The target was heat shock protein STI from Viridiplantae.

Target sequence: MADELKAKGNAAFSSGNFEEAITYFTQAIEVDPSNHVLYSNRSASHASLKDYGAALEDAQKAADKCIELKPDFAKGYSRKGALQFFMKEWDKAIETYQKGLALEPDNQELKDGLQRAIDAIGRFASGAASAEEVKDRQNRSMADPEVQHILKDPIMQNVLRDFQEDPRGAQKHLGKPEIMAKINKLVAAGIIQVK

Starting minibinder sequence: MSFSEDNEEVLFFLIVLLDMQLDLVEQDGDDDLIRVIIKPAKKIKEDLIESYEENKDGDDDDDDEEIFDNRIDLFDKLIDELEEMLED

Here is the predicted structure of the unmutated complex.
Amino acid sequence: MADELKAKGNAAFSSGNFEEAITYFTQAIEVDPSNHVLYSNRSASHASLKDYGAALEDAQKAADKCIELKPDFAKGYSRKGALQFFMKEWDKAIETYQKGLALEPDNQELKDGLQRAIDAIGRFASGAASAEEVKDRQNRSMADPEVQHILKDPIMQNVLRDFQEDPRGAQKHLGKPEIMAKINKLVAAGIIQVK
Amino acid sequence: MSFSEDNEEVLFFLIVLLDMQLDLVEQDGDDDLIRVIIKPAKKIKEDLIESYEENKDGDDDDDDEEIFDNRIDLFDKLIDELEEMLED
């Protein structure tokens, strides 16, 4: 069932009928939703139509399934982190790259990816992003349960107040890894800026 | 989804996609899509190069051009690896 639908999707792709390929791969996913190959193939079909947003979503699903199958494979985390970076989920990309580095601390691809995500947060926090881009990210982030929990945390409320009232003195909070991680999430969400 | 349409980012994303497809051949022996994806991928690369050349005037940075060229080289290397694998 899923194998026949996959074969039909591949044939459509080969004929240049990328929308038809997407339809067959979607049907195959309904039969076998855990098969990472189907998501990877649908991603390629979307990319061939230059629908890079949809291609990114399917590539992310394929990467997640690969990590489920091989949780100790550091390259899987490099791919997932890169995909999260392209989706501008830089805080999540940092976490993903760090998981890969816990497996292979000297992996240069993971180190480079981690640095890219940190630099991207830094550029966004410095105000290089447009006002519309910042507003759009804020709107999406306020619906995120993790962001909501951070904003309700009394410790974080004090940290954020300190940043507003005494920015230089508030840097002492950055020495605490748990606080720094939450600050990174709020910076990536566009809720605060750190100069 | 607010994916950038910057040619450099699209090219890097395509490199990641090709690398994922290479794993499918190596791990699962599934090369059916690889045999047909190379031509569309090369077409997208050609379109990105053309677009880059049309838009690089004025504020171009030598570092940005070097990054784009390096990614083209990496893309071509991945394509060569995929083509060699299909010959075997």

All structures and binding outcomes described here were predicted computationally, and none was measured.

The F3M/V16S design was set against the starting sequence, the first parent, and its predicted binding was far inferior. In the parent sequence, binder loop residue Phe3 lay against target Tyr52, Leu56 and Phe86, while Val16 in binder helix 1 met target Leu83. The variant could not be placed reliably on the target. Losing an aromatic ring and putting a hydroxyl beside a leucine probably weakened hydrophobic packing, although the two effects were not separated.

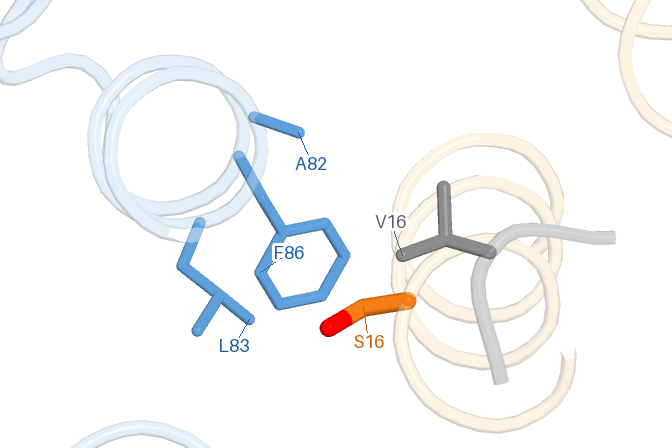
V16S near target Ala82, Leu83 and Phe86, with the old side chain in gray, the new one in orange and target residues in blue. The close-ups each come from a single predicted structure, whose polar contacts are dashed; the text goes by what most predictions agree on, which may be fewer bonds.

Carrying S2D, M20E and I44F, the binder was predicted to attach much less firmly. Its Met20, in helix 1, had rested against target Ala62 and Arg79, whereas its Ser2 and Ile44 only grazed the surface. No dependable binding mode emerged. Despite the nearby arginine, a glutamate at position 20 may have been costly to bury where a flexible, nonpolar methionine had fitted.

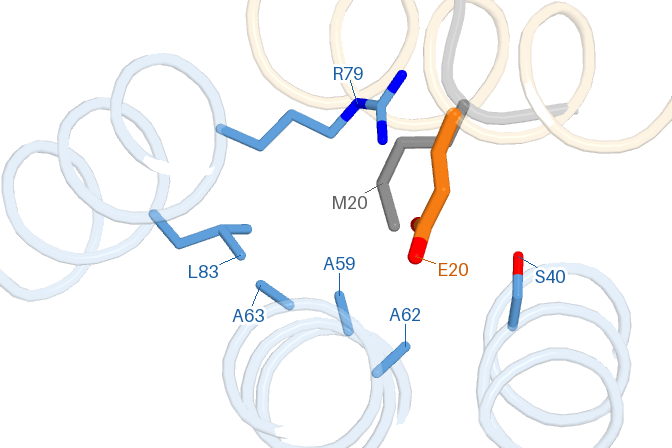
M20E among target Ala59, Ala62, Ala63 and Arg79.

The F12I/D28S design's predicted affinity for the target decreased. Binder Phe12 had reached from helix 1 to target Phe86 and Arg116, while binder Asp28 made only marginal contact with target His36 and Val37. The new complex was too uncertain to inspect, but a shorter, branched isoleucine might not have replaced the flat face that phenylalanine offered to aromatic and arginine neighbors.

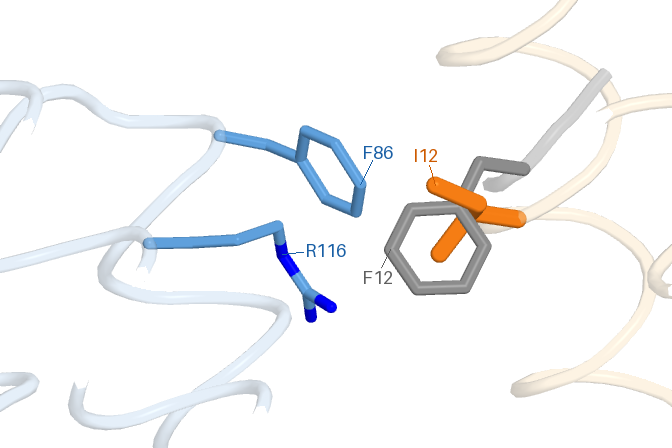
F12I beside target Phe86 and Arg116.

The V36Q and D47L mutations, both in helix 2, reduced the modelled affinity and left the binder's placement unresolved. Binder Val36 had covered target Phe13 and Ser14, and binder Asp47 had formed a salt bridge with target Lys50. One mutation made a nonpolar contact residue polar and the other removed a paired charge, so either could have contributed.

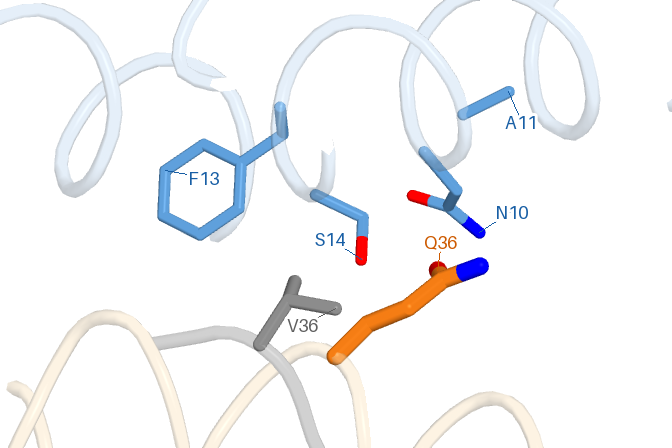
V36Q near target Asn10, Phe13 and Ser14.

Relative to the parent sequence, F3Y/L14Y/L17K made the predicted interaction much weaker. Binder Phe3 had contacted target Tyr52, Leu56 and Phe86. In binder helix 1, Leu14 had skimmed target Ala47, and Leu17 had lain just within reach of target Ser43, Ala47 and Ala59. Those small, uncharged residues offered lysine no countercharge, a plausible liability, but with three mutations and no trustworthy structure the cause remained open.

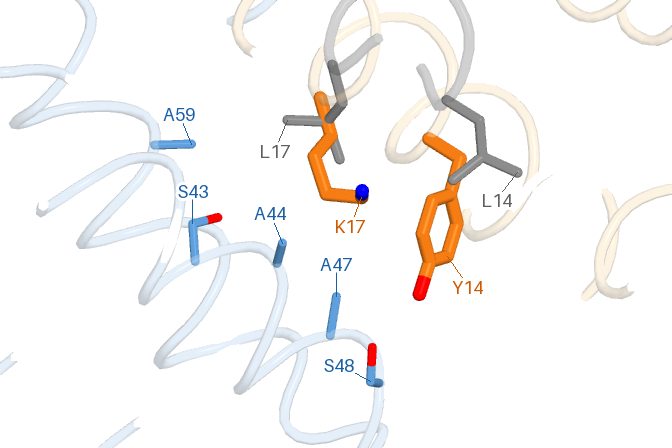
L17K and L14Y near target Ser43, Ala44, Ala47 and Ala59.

For the L24F design, the computed affinity held roughly steady. Binder Leu24, late in helix 1, had contacted target Val37, and the larger ring also reached target His36, Ser40 and Cys66. Elsewhere, binder Leu17 gained contact with target Ser43, while binder Met20 lost target Ala62. The site apparently had room for an aromatic group without rewarding it, and the mutation was not retained.

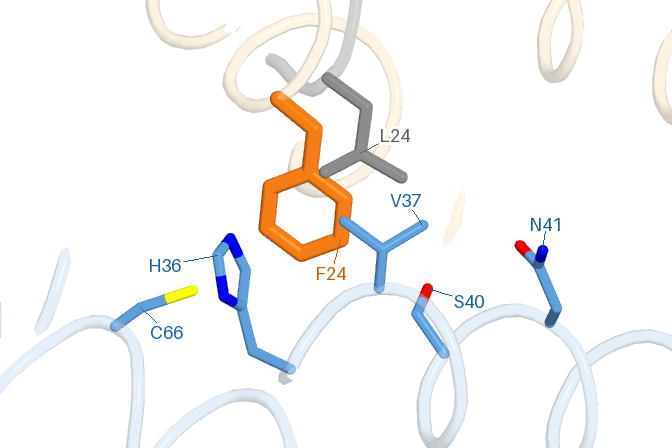
L24F with target His36, Val37, Ser40 and Cys66.

When the L33F design was compared with the parent sequence, its predicted binding was superior. Leu33, in binder helix 2, had sat against target Phe13 and Asn41. Phenylalanine preserved those contacts and extended to target Phe25 and Ala44, suggesting that it filled this partly aromatic site more completely. As the only mutation, L33F accounted for the gain, and this design became the parent sequence.

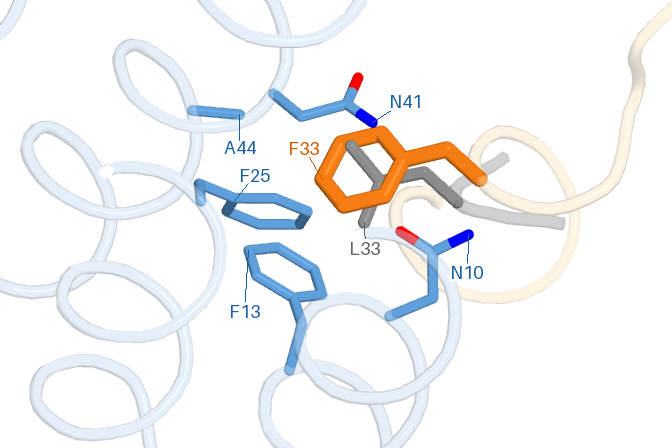
L33F among target Phe13, Phe25, Asn41 and Ala44.

With D23G and P40M, the binder was expected to hold the target far less firmly, and no reliable arrangement was obtained. Binder Asp23 had touched target Phe73 and formed a salt bridge with target Arg79, while Pro40 in binder helix 2 lay against target Phe13 and Phe18. Glycine removed the charge and may have loosened helix 1, and methionine may have fitted poorly where the compact proline ring had been.

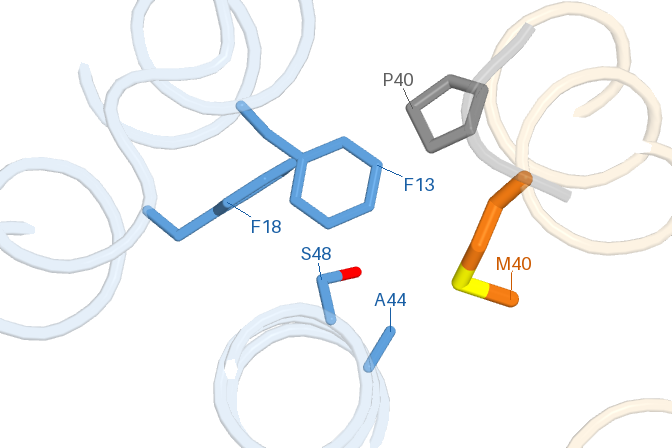
P40M near target Phe13, Phe18, Ala44 and Ser48.

The modelled affinity of the V10W/F13R/D30N design fell sharply. Binder Phe13, in helix 1, had been surrounded by target Tyr52, Ala55, Leu56, Ala59, Leu83 and Phe86. Binder Val10 had also met target Tyr52, and binder loop residue Asp30 had paired with target Lys6. The variant had no well-defined position on the target. Arginine seemed ill suited to such a hydrophobic pocket, though the bulky tryptophan and the lost negative charge could also have mattered.

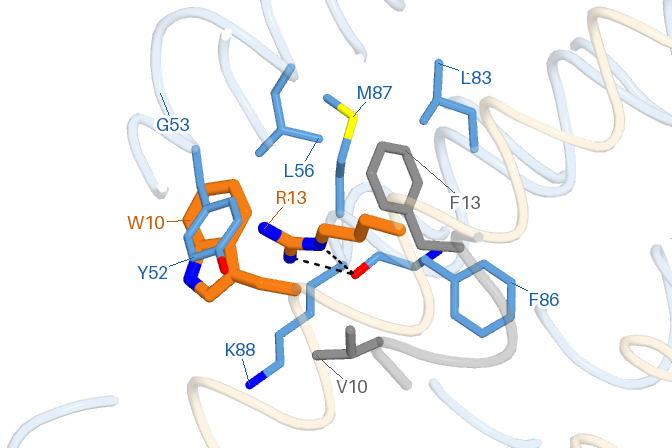
F13R and V10W with target Tyr52, Leu56, Leu83 and Phe86.

Together, the F13E and L24I mutations lowered the predicted affinity and left the complex uncertain. Glutamate replaced the binder ring that had occupied the pocket around target Leu56, Leu83 and Phe86, and isoleucine changed the branching of a side chain facing target His36 and Val37. Charges of both signs at binder position 13 had now accompanied losses, consistent with a penalty for burying charge, although neither was tested alone.

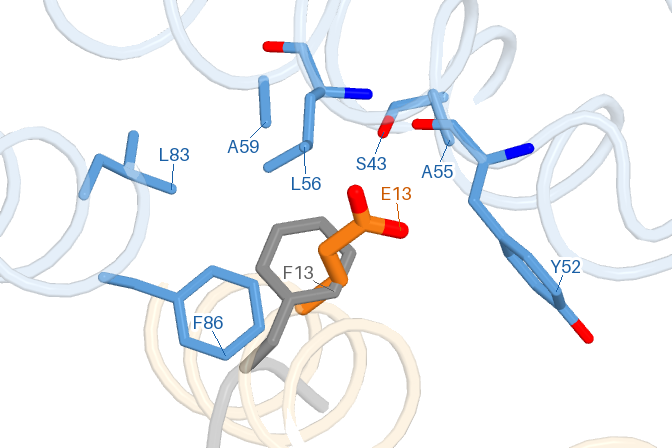
F13E among target Tyr52, Leu56, Ala59, Leu83 and Phe86.

Compared with the parent sequence, F3Y/F33K greatly weakened the computed interaction. No credible binding mode was found. Tyrosine preserved the ring that had faced target Tyr52, Leu56 and Phe86, whereas lysine replaced the one nestled among target Phe13, Phe25, Asn41 and Ala44. Given the earlier benefit of L33F, exchanging that ring for a charged chain was the likelier cause.

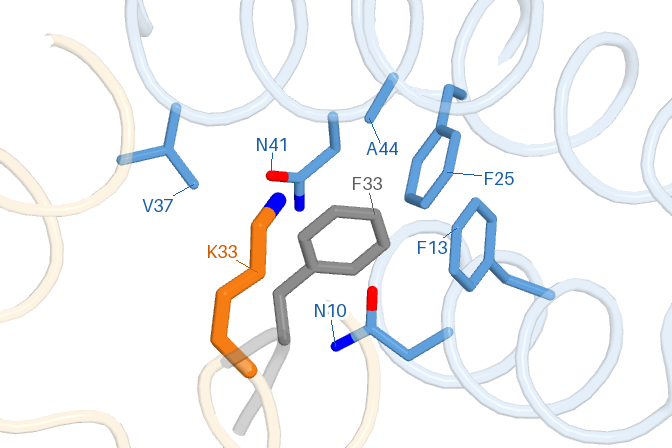
F33K, overlaid on the parent's pose, near target Phe13, Phe25, Asn41 and Ala44.

For the E9K/I44V design, predicted affinity declined. In binder helix 1, Lys9 lay against target Phe86, which Glu9 had only brushed. In helix 2, the shorter Val44 lost the faint contacts of Ile44 with target Ala47, Ser48 and Tyr52. The binder also shifted, so that its Gln27 gained a hydrogen bond to target Lys70 but its Phe3 left target Tyr52, Leu56 and Phe86. The loss of that loop anchor may have outweighed the new contacts.

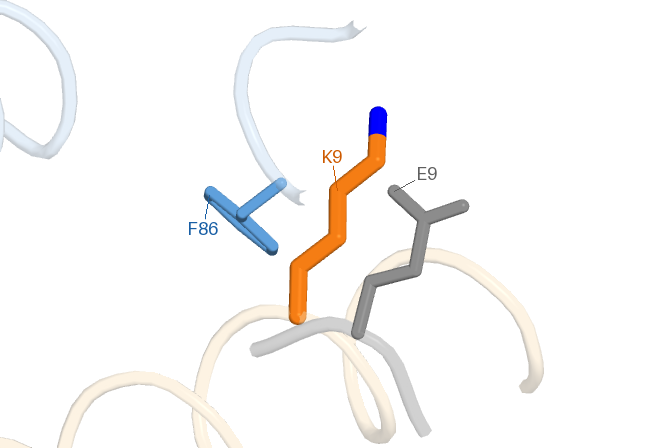
E9K beside target Phe86.

Set against the parent sequence, the V16I/L17I design showed superior predicted binding. Binder Ile16 kept the contact of valine with target Leu83 and added Ala82, while binder Ile17 settled against target Ala44, where leucine had made only glancing contacts nearby. Binder Phe12 exchanged target Arg116 for Phe85, binder Asp19 gained packing against target Arg79, and the salt bridge to target Lys75 passed from binder Asp19 to Glu26. Small changes in nonpolar size and shape appeared to improve the fit of helix 1, and both mutations were carried forward.

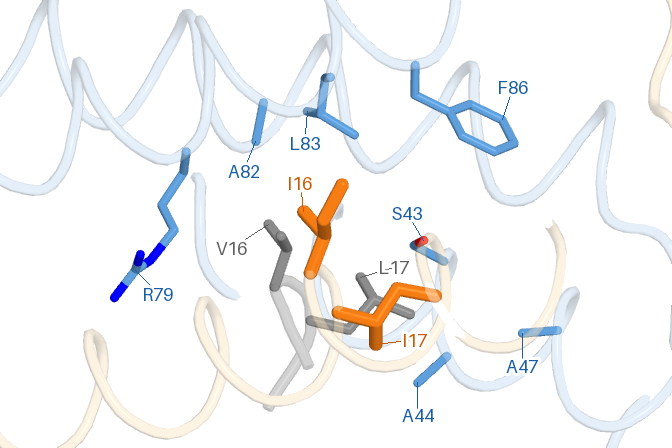
V16I and L17I with target Ala44, Ala47, Ala82 and Leu83.

Bearing F12V, F33I and V36H, the binder was predicted to attach far more weakly and could not be positioned with confidence. Its Phe12 had contacted target Phe85 and Phe86, its Phe33 had filled the site by target Phe13 and Phe25, and its Val36 had met target Phe13 and Ser14. Shrinking two aromatic side chains while introducing a larger, more polar histidine probably compromised the packing of both helices at once.

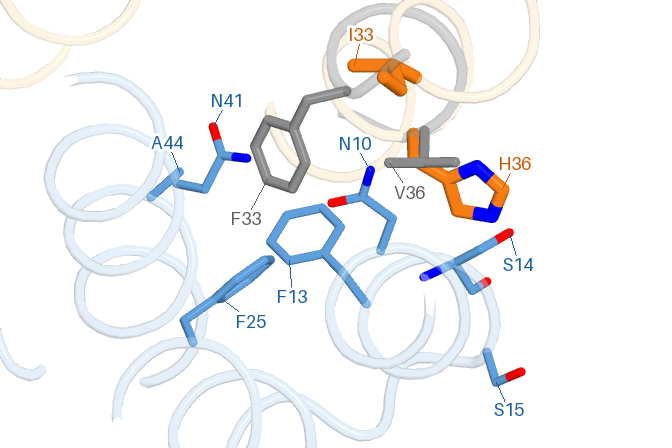
F33I and V36H, overlaid on the parent's pose, near target Phe13, Ser14, Phe25 and Asn41.

The E9D/L74Q design's computed affinity was essentially maintained. Binder Asp9 kept the negative charge and made fuller contact with target Phe86 than Glu9 had, to no evident benefit. Position 74, in binder helix 3, had no consistent contact with the target as either leucine or glutamine, which probably explained its tolerance. The parent sequence was left unchanged.

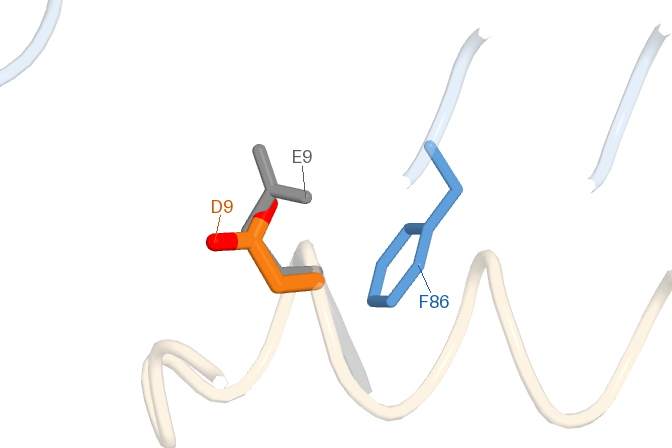
E9D beside target Phe86.

The D19K, E26A and I44H mutations jointly enhanced predicted affinity. Binder Asp19 had formed a salt bridge with target Arg79 while lying near the like-charged target Glu109. Lys19 reversed this arrangement, pairing with Glu109 while still resting against the now like-charged Arg79. Binder Ala26 gave up the salt bridge to target Lys75. Binder His44 both contacted and hydrogen-bonded to target Tyr52, which isoleucine had scarcely reached. The new interactions presumably outweighed those lost, but no mutation could be credited individually. All three entered the parent sequence.

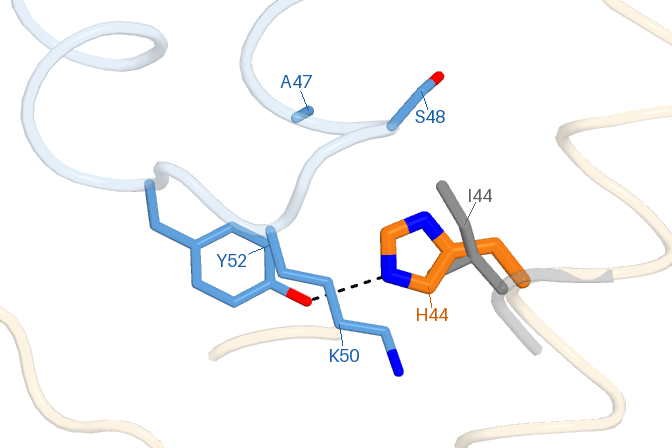
I44H with target Ala47, Ser48, Lys50 and Tyr52.

Relative to this parent sequence, V10I/P40E made the modelled interaction much weaker, with no dependable structure for the complex. Binder Val10 had contacted target Tyr52, and isoleucine was a conservative replacement. Glutamate, however, brought a charge to where binder Pro40 had met target Phe13 and Phe18. Both designs that replaced this proline had fared very poorly, hinting at a need for its compact nonpolar ring or its effect on helix shape, though each carried a second mutation.

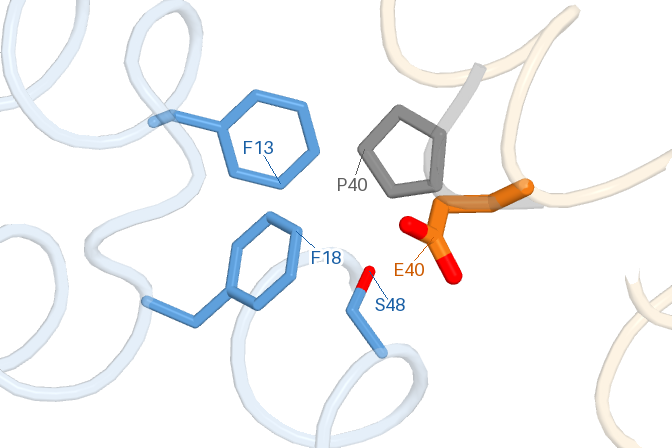
P40E near target Phe13, Phe18 and Ser48.

For the F3Y/E9D design, the predicted affinity improved, and both mutations were kept. Binder Tyr3 retained the contacts with target Tyr52, Leu56 and Phe86, and also reached target Gly53, forming a hydrogen bond to its backbone. Binder Asp9 only skimmed target Phe86, which Glu9 had contacted in this parent. Binder Glu5 and Phe12 gained contacts with target Tyr52 and Ala82, respectively. Because E9D had appeared in a neutral design, tyrosine was the more likely contributor, and the earlier losses involving F3Y probably reflected the accompanying mutations.

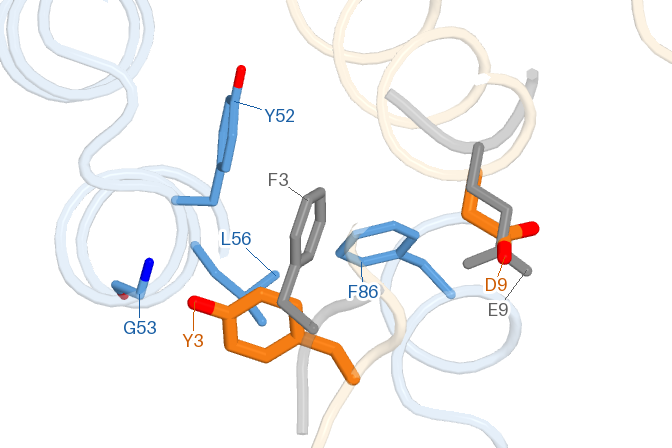
F3Y and E9D with target Tyr52, Gly53, Leu56 and Phe86.

This last design was the best overall and was predicted to bind far better than the starting sequence. It carried F3Y, E9D, V16I, L17I, D19K, E26A, L33F and I44H.

Final binder sequence: MSYSEDNEDVLFFLIIILKMQLDLVAQDGDDDFIRVIIKPAKKHKEDLIESYEENKDGDDDDDDEEIFDNRIDLFDKLIDELEEMLED

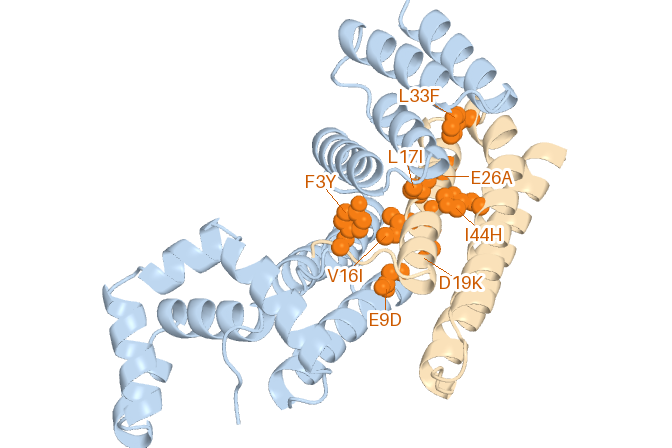
The final complex, with the target in pale blue, the binder in pale orange and side chains that differ from the start as orange spheres.

Overall, the predictions favored a binder that covered two hydrophobic regions of the target. The region around target Tyr52, Leu56, Leu83 and Phe86 was best served by binder Tyr3, Phe12 and Phe13, supported by aliphatic Val10 and Ile16. The region around target Phe13, Phe18, Phe25 and Ala44 favored binder Phe33, the only gain traced to a single mutation, with nonpolar Ile17, Val36, Ile37 and Pro40. Binder Met20 supplied further packing, and position 24 accepted leucine or phenylalanine.

Around these regions, the favored design matched polar partners. Binder Gln21 hydrogen-bonded to target Ser40 and Asn41, and binder His44 to target Tyr52, while binder Lys19, Asp23, Asp28, Asp30 and Asp47 paired with target Glu109, Arg79, Lys70, Lys6 and Lys50, respectively. Although the evidence came from combined mutations, the predictions disfavored charges at binder positions 13, 17, 20, 33 and 40, polar residues at 16 and 36, smaller side chains at 12 and 33, and the removal of Pro40 or the aspartates at 23, 30 and 47.